The target is a TIGR03089 family protein from Actinomycetes.

Target sequence: MSGVGRGTLAGLLDRVADRSAPFVTHYDESTGERTELSATTAANWVAKTANFLVDELDAAPGTRLRLGLPTHWQRVVWLLSAWEVGAAVTDGPADIGVSGPELRADEPVRLAASLLPFGARFPDPPAGFVDLGAELPGQGDHFLALDPPTPDEVALDLGGTTLTHRQLLTTTVPDPRRLVVTPGDVGRDARLVTAAATGGGSLVLVTAADPDRRAAIAVQEQAT

Starting nanobody, numbered sequentially along its chain: QVQLQESGGGLVQPGGSLRLSCAASGFTVSEAKMSWVRQAPGEGREWVSGIFRIGSLIDYADSVKGRFTIARDNVKNTLYLLMDSLKSDDTAVYYCAKGLRRDRRRGRLYADSWGQGTQVTVSS

Computed backbone of the complex, before any changes:
């Protein structure tokens, strides 16, 4: 029986009591798209991403990953996946860079997310990048960490400030609410994801919406 | 059935060169992560080099970087390790591995399949 997740951010979605309920819902008003993942569906994406990181890229505790995605359901998946493998999410020098749709080629391993619906691949794959939409669907949807993080492993290294798995867990108040989330930085989103997963809450990400539309979505989703 | 068979080892003087081969059957080498691992007398297994399924991602242990070259031949379904500027420290049994995962914290290596190994001896 795996002991991962105690005192760490690994296995956060296993702690959600109603795994069939929505965990993250994303309204991208620039496209009109609504994507909703239950904790079960989000966990499947996380397992595929974690297997990809370990099997294809040799990620391990201490791997540094720059997460250059905007507020998006995929950023949520990537946060959880980095923590499953013990990678530190950073805004500084890194071994692996994730970017999209605006691409940045600063790292030796360069991963591109199109952010098209359903995690689709790029129509024209960007040269010099690994197209995540092409690679992730074929990965296994069950992940077993051979080298799991410890509570003292760095989870975030943002703006020169580090937080370990233990620190992020103990300094984030569990939140049972369904929260409306507008665009923000990775550190803010990391705390919201941690709070929701530990508190039995959920997130409604609303991007590219004016205030009236955002308010309407909040009412429709019964979110605060 | 996956099989890996290494060849090309032998006795060589310091500064010399060898080319190791790993003939694969039961799968296509271009569709798998392939690695070379070595084990010196009385030591644990040490990862040497890997060639990743995706793109042309290739990585080397610091101890061999600049001296060793990993390559694959998809027509012959064979993995190679070209070893130049050999040192006595390179003396080991060299193994080919499919699907290697490294537990760097515990110093353990896991793979879907291992070859039987080929001896490389660099005598001074």
């Amino acid at each position: 029986m795996s002991g991962v997740g105690r005192g760490t951010l690994a296995g956060l979605l296993d702690r959600v009591a109603d795994r069939s309920a929505p965990f993250v819902t994303h309204y991208d008003e620039s496209t009109g798209e609504r994507t909703e993942l239950s904790a079960t569906t989000a966990a499947n994406w996380v397992a595929k991403t974690a297997n990809f990181l370990v099997d294809e890229l040799d990620a391990a505790p201490g791997t540094r990953l720059r997460l250059g995605l905007p507020t998006h359901w995929q950023r949520v998946v990537w946060l959880l996946s980095a923590w499953e493998v013990g990678a530190a999410v950073t805004d500084g020098p890194a071994d692996i860079g994730v970017s999209g749709p605006e691409l940045r080629a600063d790292e030796p391993v360069r991963l591109a997310a199109s952010l098209l619906p359903f995690g689709a691949r790029f129509p024209d794959p960007p040269a010099g990048f690994v197209d995540l939409g092409a690679e992730l669907p074929g990965q296994g949807d069950h992940f077993l960490a051979l080298d799991p993080p410890t509570p003292d492993e760095v989870a975030l290294d943002l703006g020169g400030t580090t937080l370990t798995h233990r620190q992020l867990l103990t300094t984030t108040v569990p939140d049972p609410r369904r929260l409306v989330v507008t665009p923000g930085d990775v550190g803010r989103d990391a705390r919201l994801v941690t709070a929701a997963a530990t508190g039995g809450g959920s997130l409604v990400l609303v991007t590219a919406a004016d205030p009236d539309r955002r308010a309407a979505i909040a009412v429709q989703e019964q979110a605060t | 059935q996956v099989q890996l068979q290494e060849s090309g080892g032998g006795l060589v003087q310091p500064g010399g060169s060898l080319r190791l081969s790993c003939a694969a059957s039961g799968f296509t080498v271009s569709e798998a992560k392939m690695s070379w691992v070595r084990q010196a007398p009385g030591e644990g297994r040490e990862w040497v080099s890997g060639i990743f399924r995706i793109g042309s991602l290739i990585d080397y242990a610091d101890s061999v970087k600049g001296r060793f070259t990993i390559a694959r031949d998809n027509v012959k379904n064979t993995l190679y390790l070209l070893m130049d500027s050999l040192k006595s420290d390179d003396t080991a049994v060299y193994y080919c591995a499919k699907g290697l995962r490294r537990d760097r914290r515990r110093g353990r290596l896991y793979a879907d399949s291992w070859g039987q190994g080929t001896q490389v001896t660099v005598s001074s």

Every structure and outcome described here is a model's prediction, not an experimental finding.

## Design 1: positions 54, 106 and 110

The binder takes three replacements: Ile54 to Leu in CDR2, and Arg106 to Ala and Tyr110 to Phe in CDR3. The starting nanobody, which serves as the baseline, cannot be placed reliably on the target, so its contacts are unknown. Together, the replacements are predicted to be detrimental to binding and are dropped. The variant's placement is also uncertain, leaving the loss unexplained.

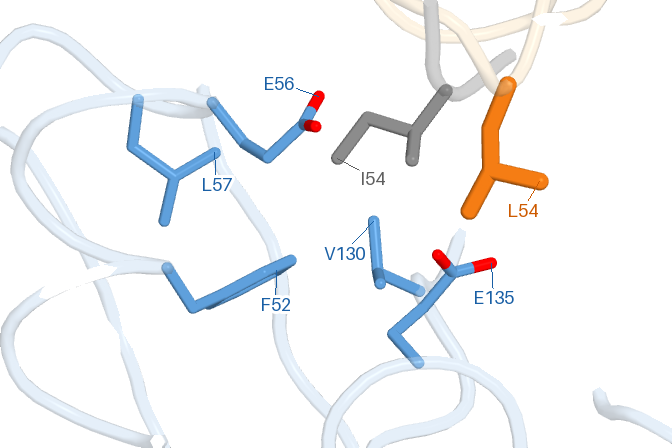
Binder Ile54 to Leu, with the old side chain gray, the new one orange, and target residues including Glu56, Leu57 and Val130 blue. In every panel, a dashed line is a polar contact in that particular model; the text follows the consensus of the predictions, so the two can differ.

## Design 2: position 103

Asp103 to Asn removes a negative charge from a CDR3 residue with no known partner. Checked in silico, it makes little difference, and the baseline stands. Asn103 does lie against target Asp147. A neutral amide should suit that acidic neighbour better than a carboxylate, but no net gain appears.

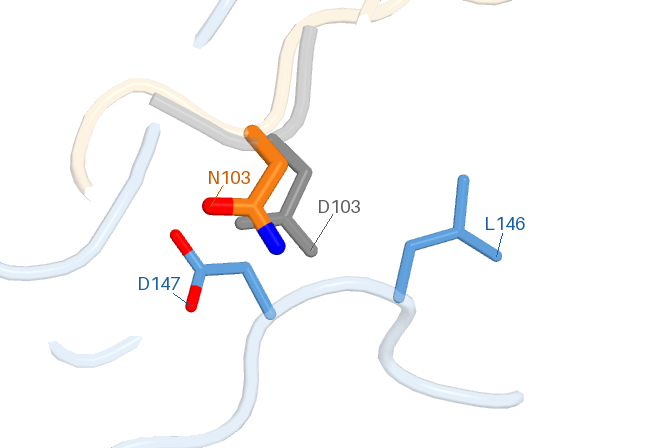
Binder Asp103 to Asn, with target Leu146 and Asp147.

## Design 3: positions 53, 103 and 104

Arg53 to Gly in CDR2 accompanies Asp103 to Gly and Arg104 to His in CDR3, all at sites with undefined contacts. Where these replacements are made, predicted affinity slips, and none is kept. No dependable structure emerges, though losing arginines or loosening the loops with glycine could contribute.

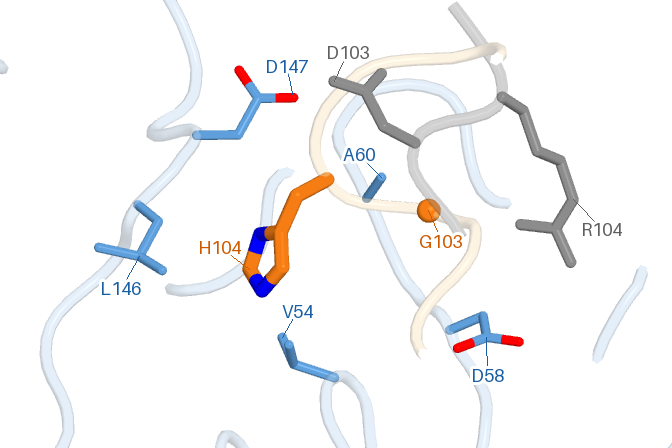
Arg104 to His and Asp103 to Gly, with the old binder overlaid on the new pose near target Asp58, Ala60, Leu146 and Asp147.

## Design 4: position 53

Binder Arg53, whose partners are unresolved, changes to Lys. Per the model, this probably impairs recognition of the target, so arginine stays. There are no trustworthy contacts to inspect. Since both residues are positive, the loss suggests that arginine's reach or its broad guanidinium group matters beyond charge.

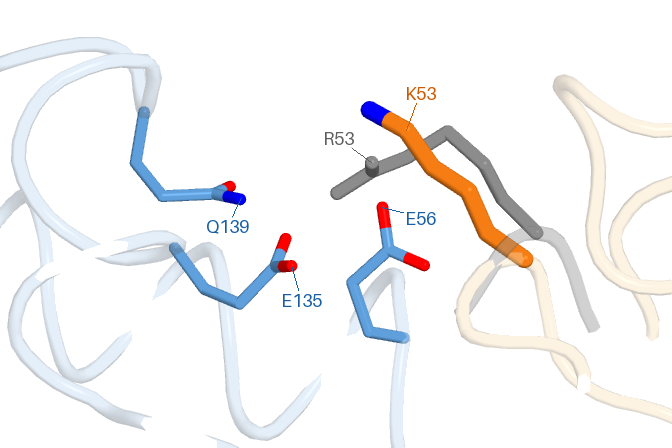
Binder Arg53 to Lys, with target Glu56, Glu135 and Gln139.

## Design 5: positions 103 and 106

Asp103 to Asn is paired with Arg106 to Val in the baseline's still unplaced CDR3. The modelled complex appears about as stable as the baseline, and the pair is not adopted. Asn103 again meets target Asp147, while Val106 finds no lasting partner, suggesting that position 106 contributes little in this setting.

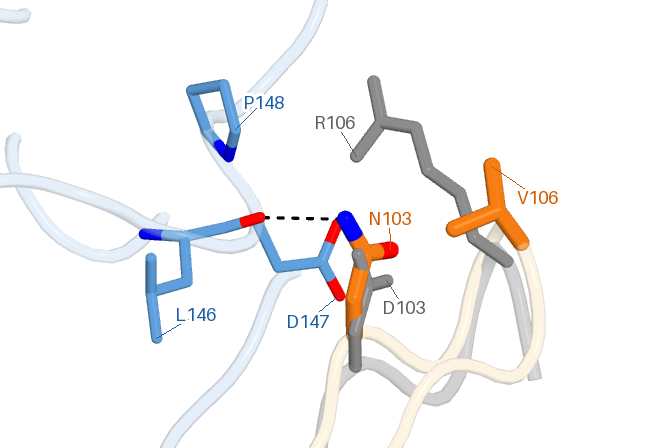
Binder Asp103 to Asn and Arg106 to Val, with target Leu146, Asp147 and Pro148.

## Design 6: positions 33, 101 and 102

Lys33 to Met in CDR1 joins Arg101 to Ala and Arg102 to Lys in CDR3, again without known starting contacts. Afterwards, the binder is expected to hold the target more loosely than the baseline does, so all three are discarded. Two positive charges disappear, but without a reliable structure the cause remains open.

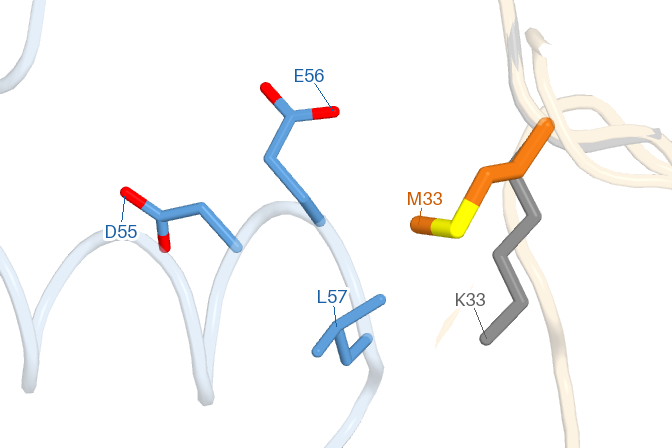
Lys33 to Met, with the old binder overlaid on the new pose near target Asp55, Glu56 and Leu57.

## Design 7: positions 103 and 105

Asp103 to Met and Arg105 to Trp put hydrophobic side chains at charged CDR3 sites whose partners are undetermined. The combination is predicted to harm binding and is set aside. The complex is too uncertain to show why.

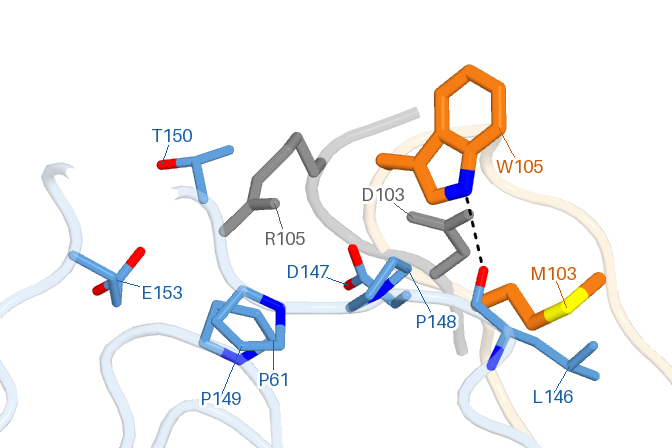
Binder Arg105 to Trp and Asp103 to Met, with target Pro61 and the stretch from Leu146 to Thr150.

## Design 8: positions 100 and 105

Leu100 to Tyr and Arg105 to Lys alter CDR3 residues with no assignable contacts. In silico, the result looks like a wash, and the baseline is unchanged. The binder still lacks a clear placement that could explain this tolerance.

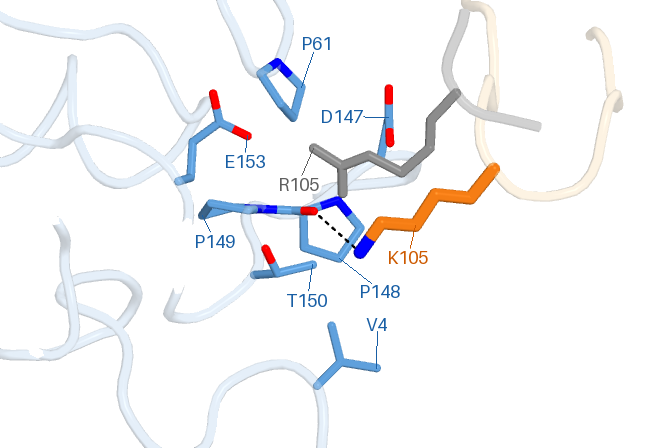
Binder Arg105 to Lys, with target residues including Asp147, Pro148 and Glu153.

## Design 9: position 57

Binder Leu57 to Arg puts a long, positive side chain at a CDR2 site whose contacts are unknown. With this replacement, computed affinity climbs, and the design becomes the baseline. Arg57 hydrogen bonds to the backbone of the target's own Leu57 and rests against target Val109. Its combination of polar tip and aliphatic stem may help settle the binder into a defined position.

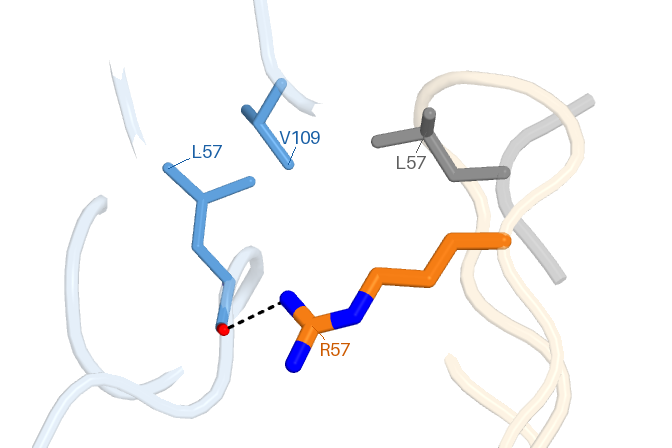
Binder Leu57 to Arg, with target Leu57 and Val109.

## Design 10: position 55

Gly55 to Ala adds a methyl group to a CDR2 residue that has no consistent target contact. According to the model, this probably enhances recognition, and it is carried forward. Ala55 only grazes target Val109 and Val130, while binder Ile54 loses its contact with target Glu56. Such light packing may not explain the gain; alanine could also stiffen the loop.

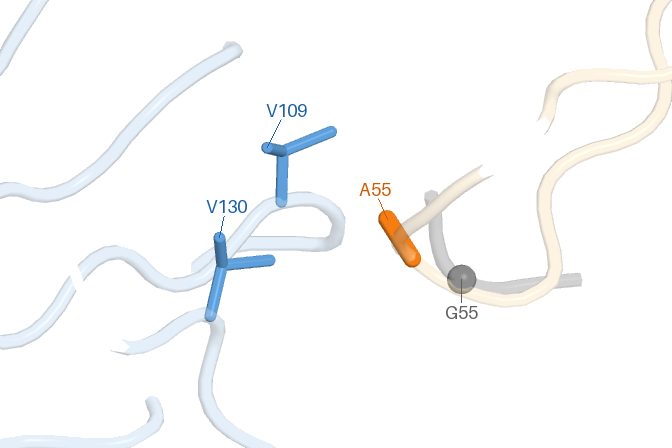
Binder Gly55 to Ala, with target Val109 and Val130.

## Design 11: positions 52 and 106

The binder replacements are Phe52 to Leu in CDR2 and Arg106 to Thr in CDR3. Phe52 lies against target Glu56, Leu57 and Asp58, while Arg106 brushes target Leu146 and Pro148. Carrying both, the modelled complex appears less stable than the baseline, which is retained.

Leu52 keeps only target Leu57, Thr106 has no persistent contact, and the binder shifts. Its Arg57 trades the backbone hydrogen bond for a salt bridge with target Asp95, its Arg102 takes over from Arg101 against target Leu146, and its Arg104 hydrogen bonds to target Asn51. These gains apparently fail to offset the losses, though neither replacement can be blamed alone.

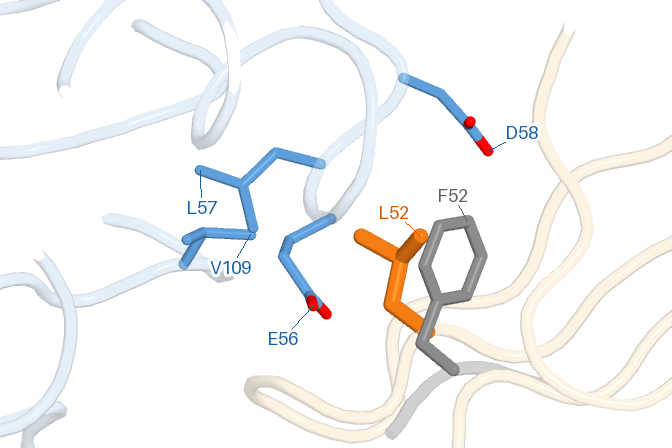
Binder Phe52 to Leu, with target Glu56, Leu57, Asp58 and Val109.

## Design 12: positions 52, 103 and 109

Binder Phe52 to Leu now comes with Asp103 to Asn and Leu109 to Val in CDR3. In the baseline, Phe52 spans target Glu56 to Asp58, Asp103 sits near the like charge of target Asp147, and Leu109 has no regular partner. After these replacements, the binder is predicted to hold the target more tightly, and all three enter the baseline.

Asn103 nestles against target Leu146 and hydrogen bonds to its backbone. Leu52 touches target Leu57, while binder Val109 stays unengaged. Elsewhere, binder Lys33 gains a hydrogen bond to the backbone of target Val54 and Arg104 meets target Ala60, although Arg57 loses its backbone bond. Relief of charge repulsion is a plausible reason, but Asp103 to Asn alone is neutral in the starting nanobody, so any benefit seems to depend on the other replacements present.

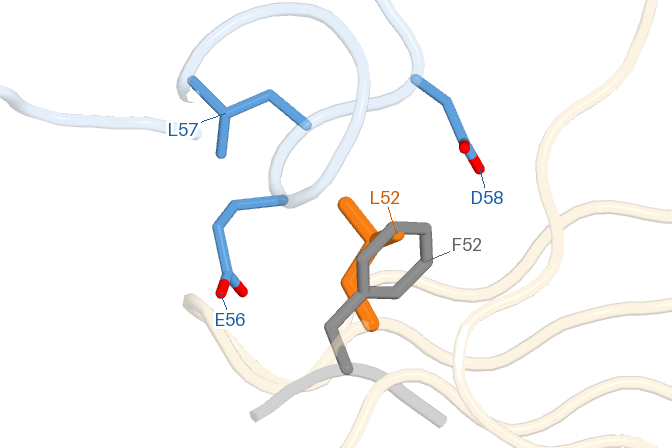
Binder Phe52 to Leu, with target Glu56, Leu57 and Asp58.

## Design 13: positions 56 and 103

Ser56 to Asp in CDR2 accompanies Asn103 to Gln in CDR3. Ser56 makes no sustained contact, whereas Asn103 engages target Leu146. The pair is predicted to be beneficial for binding and is kept. Gln103 preserves the packing and backbone hydrogen bond, and Asp56 remains free. The backbones of binder Arg104 and Arg105 now hydrogen bond to target Asp147. The longer amide may let the loop seat better, though a contribution from Asp56 cannot be excluded.

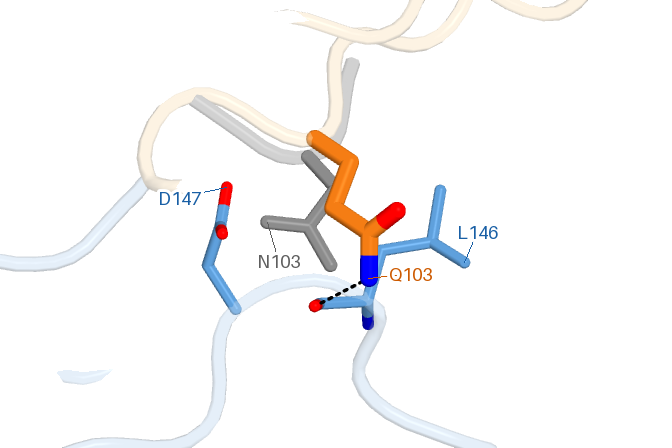
Binder Asn103 to Gln, with target Leu146 and Asp147.

## Design 14: positions 33, 57 and 104

The binder takes Lys33 to His, Arg57 to Phe and Arg104 to Phe. Lys33 forms a salt bridge with target Asp58 and hydrogen bonds to the target backbone at Val54 and Asp55. Arg57 lies on target Pro108 and Val109. Arg104 touches target Ala60 and hydrogen bonds to target Asp147 and the Asp58 backbone.

Checked in silico, this looks like a severe downgrade, and it is rejected. The binder can no longer be placed reliably. The rings probably cannot reproduce the charge and reach of the old side chains, although their individual effects are not separated.

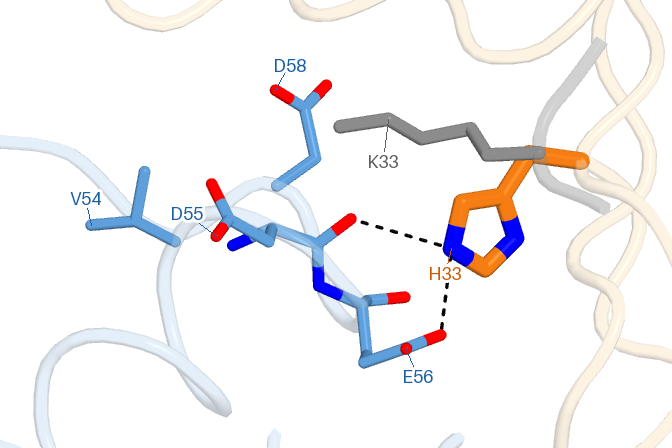
Binder Lys33 to His, with target Val54, Asp55, Glu56 and Asp58.

## What the target favours

Design 13 is the best overall, with predicted binding far better than that of the starting nanobody. It carries Phe52 to Leu, Gly55 to Ala, Ser56 to Asp, Leu57 to Arg, Asp103 to Gln and Leu109 to Val.

Final sequence: QVQLQESGGGLVQPGGSLRLSCAASGFTVSEAKMSWVRQAPGEGREWVSGILRIADRIDYADSVKGRFTIARDNVKNTLYLLMDSLKSDDTAVYYCAKGLRRQRRRGRVYADSWGQGTQVTVSS

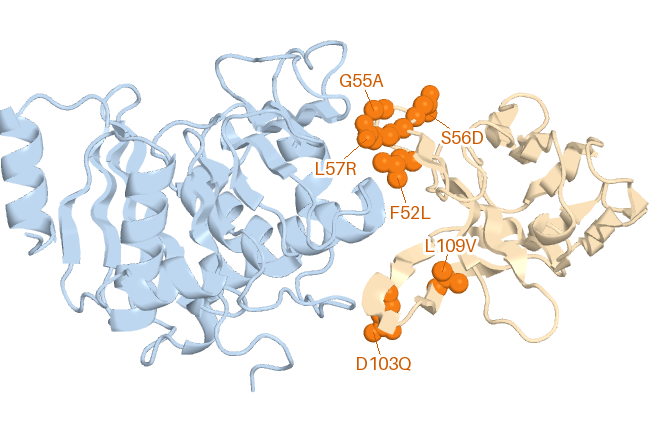
The final complex, with the target pale blue, the binder pale orange and side chains that differ from the start as orange spheres.

The predictions favour long, positive binder side chains facing the target's carboxylates and backbone carbonyls. Lys33 pairs with target Asp58, while Arg53 bridges target Glu56 and Glu135. Arg104 and Arg105 reach the target backbone at Asp58 and Pro148, respectively, and their own backbones engage target Asp147. Beside them, a neutral amide at binder position 103 suits the backbone of target Leu146.

Nonpolar packing completes the modelled interface: binder Leu52 and Ile54 cover target Leu57, Tyr110 meets target Leu146, and Arg57 lies on target Pro108 and Val109. Arg57 and Ala55 each bring a predicted gain as single replacements.

The predictions disfavour lysine at binder position 53 and, most strongly, the joint exchange of Lys33, Arg57 and Arg104 for aromatic rings.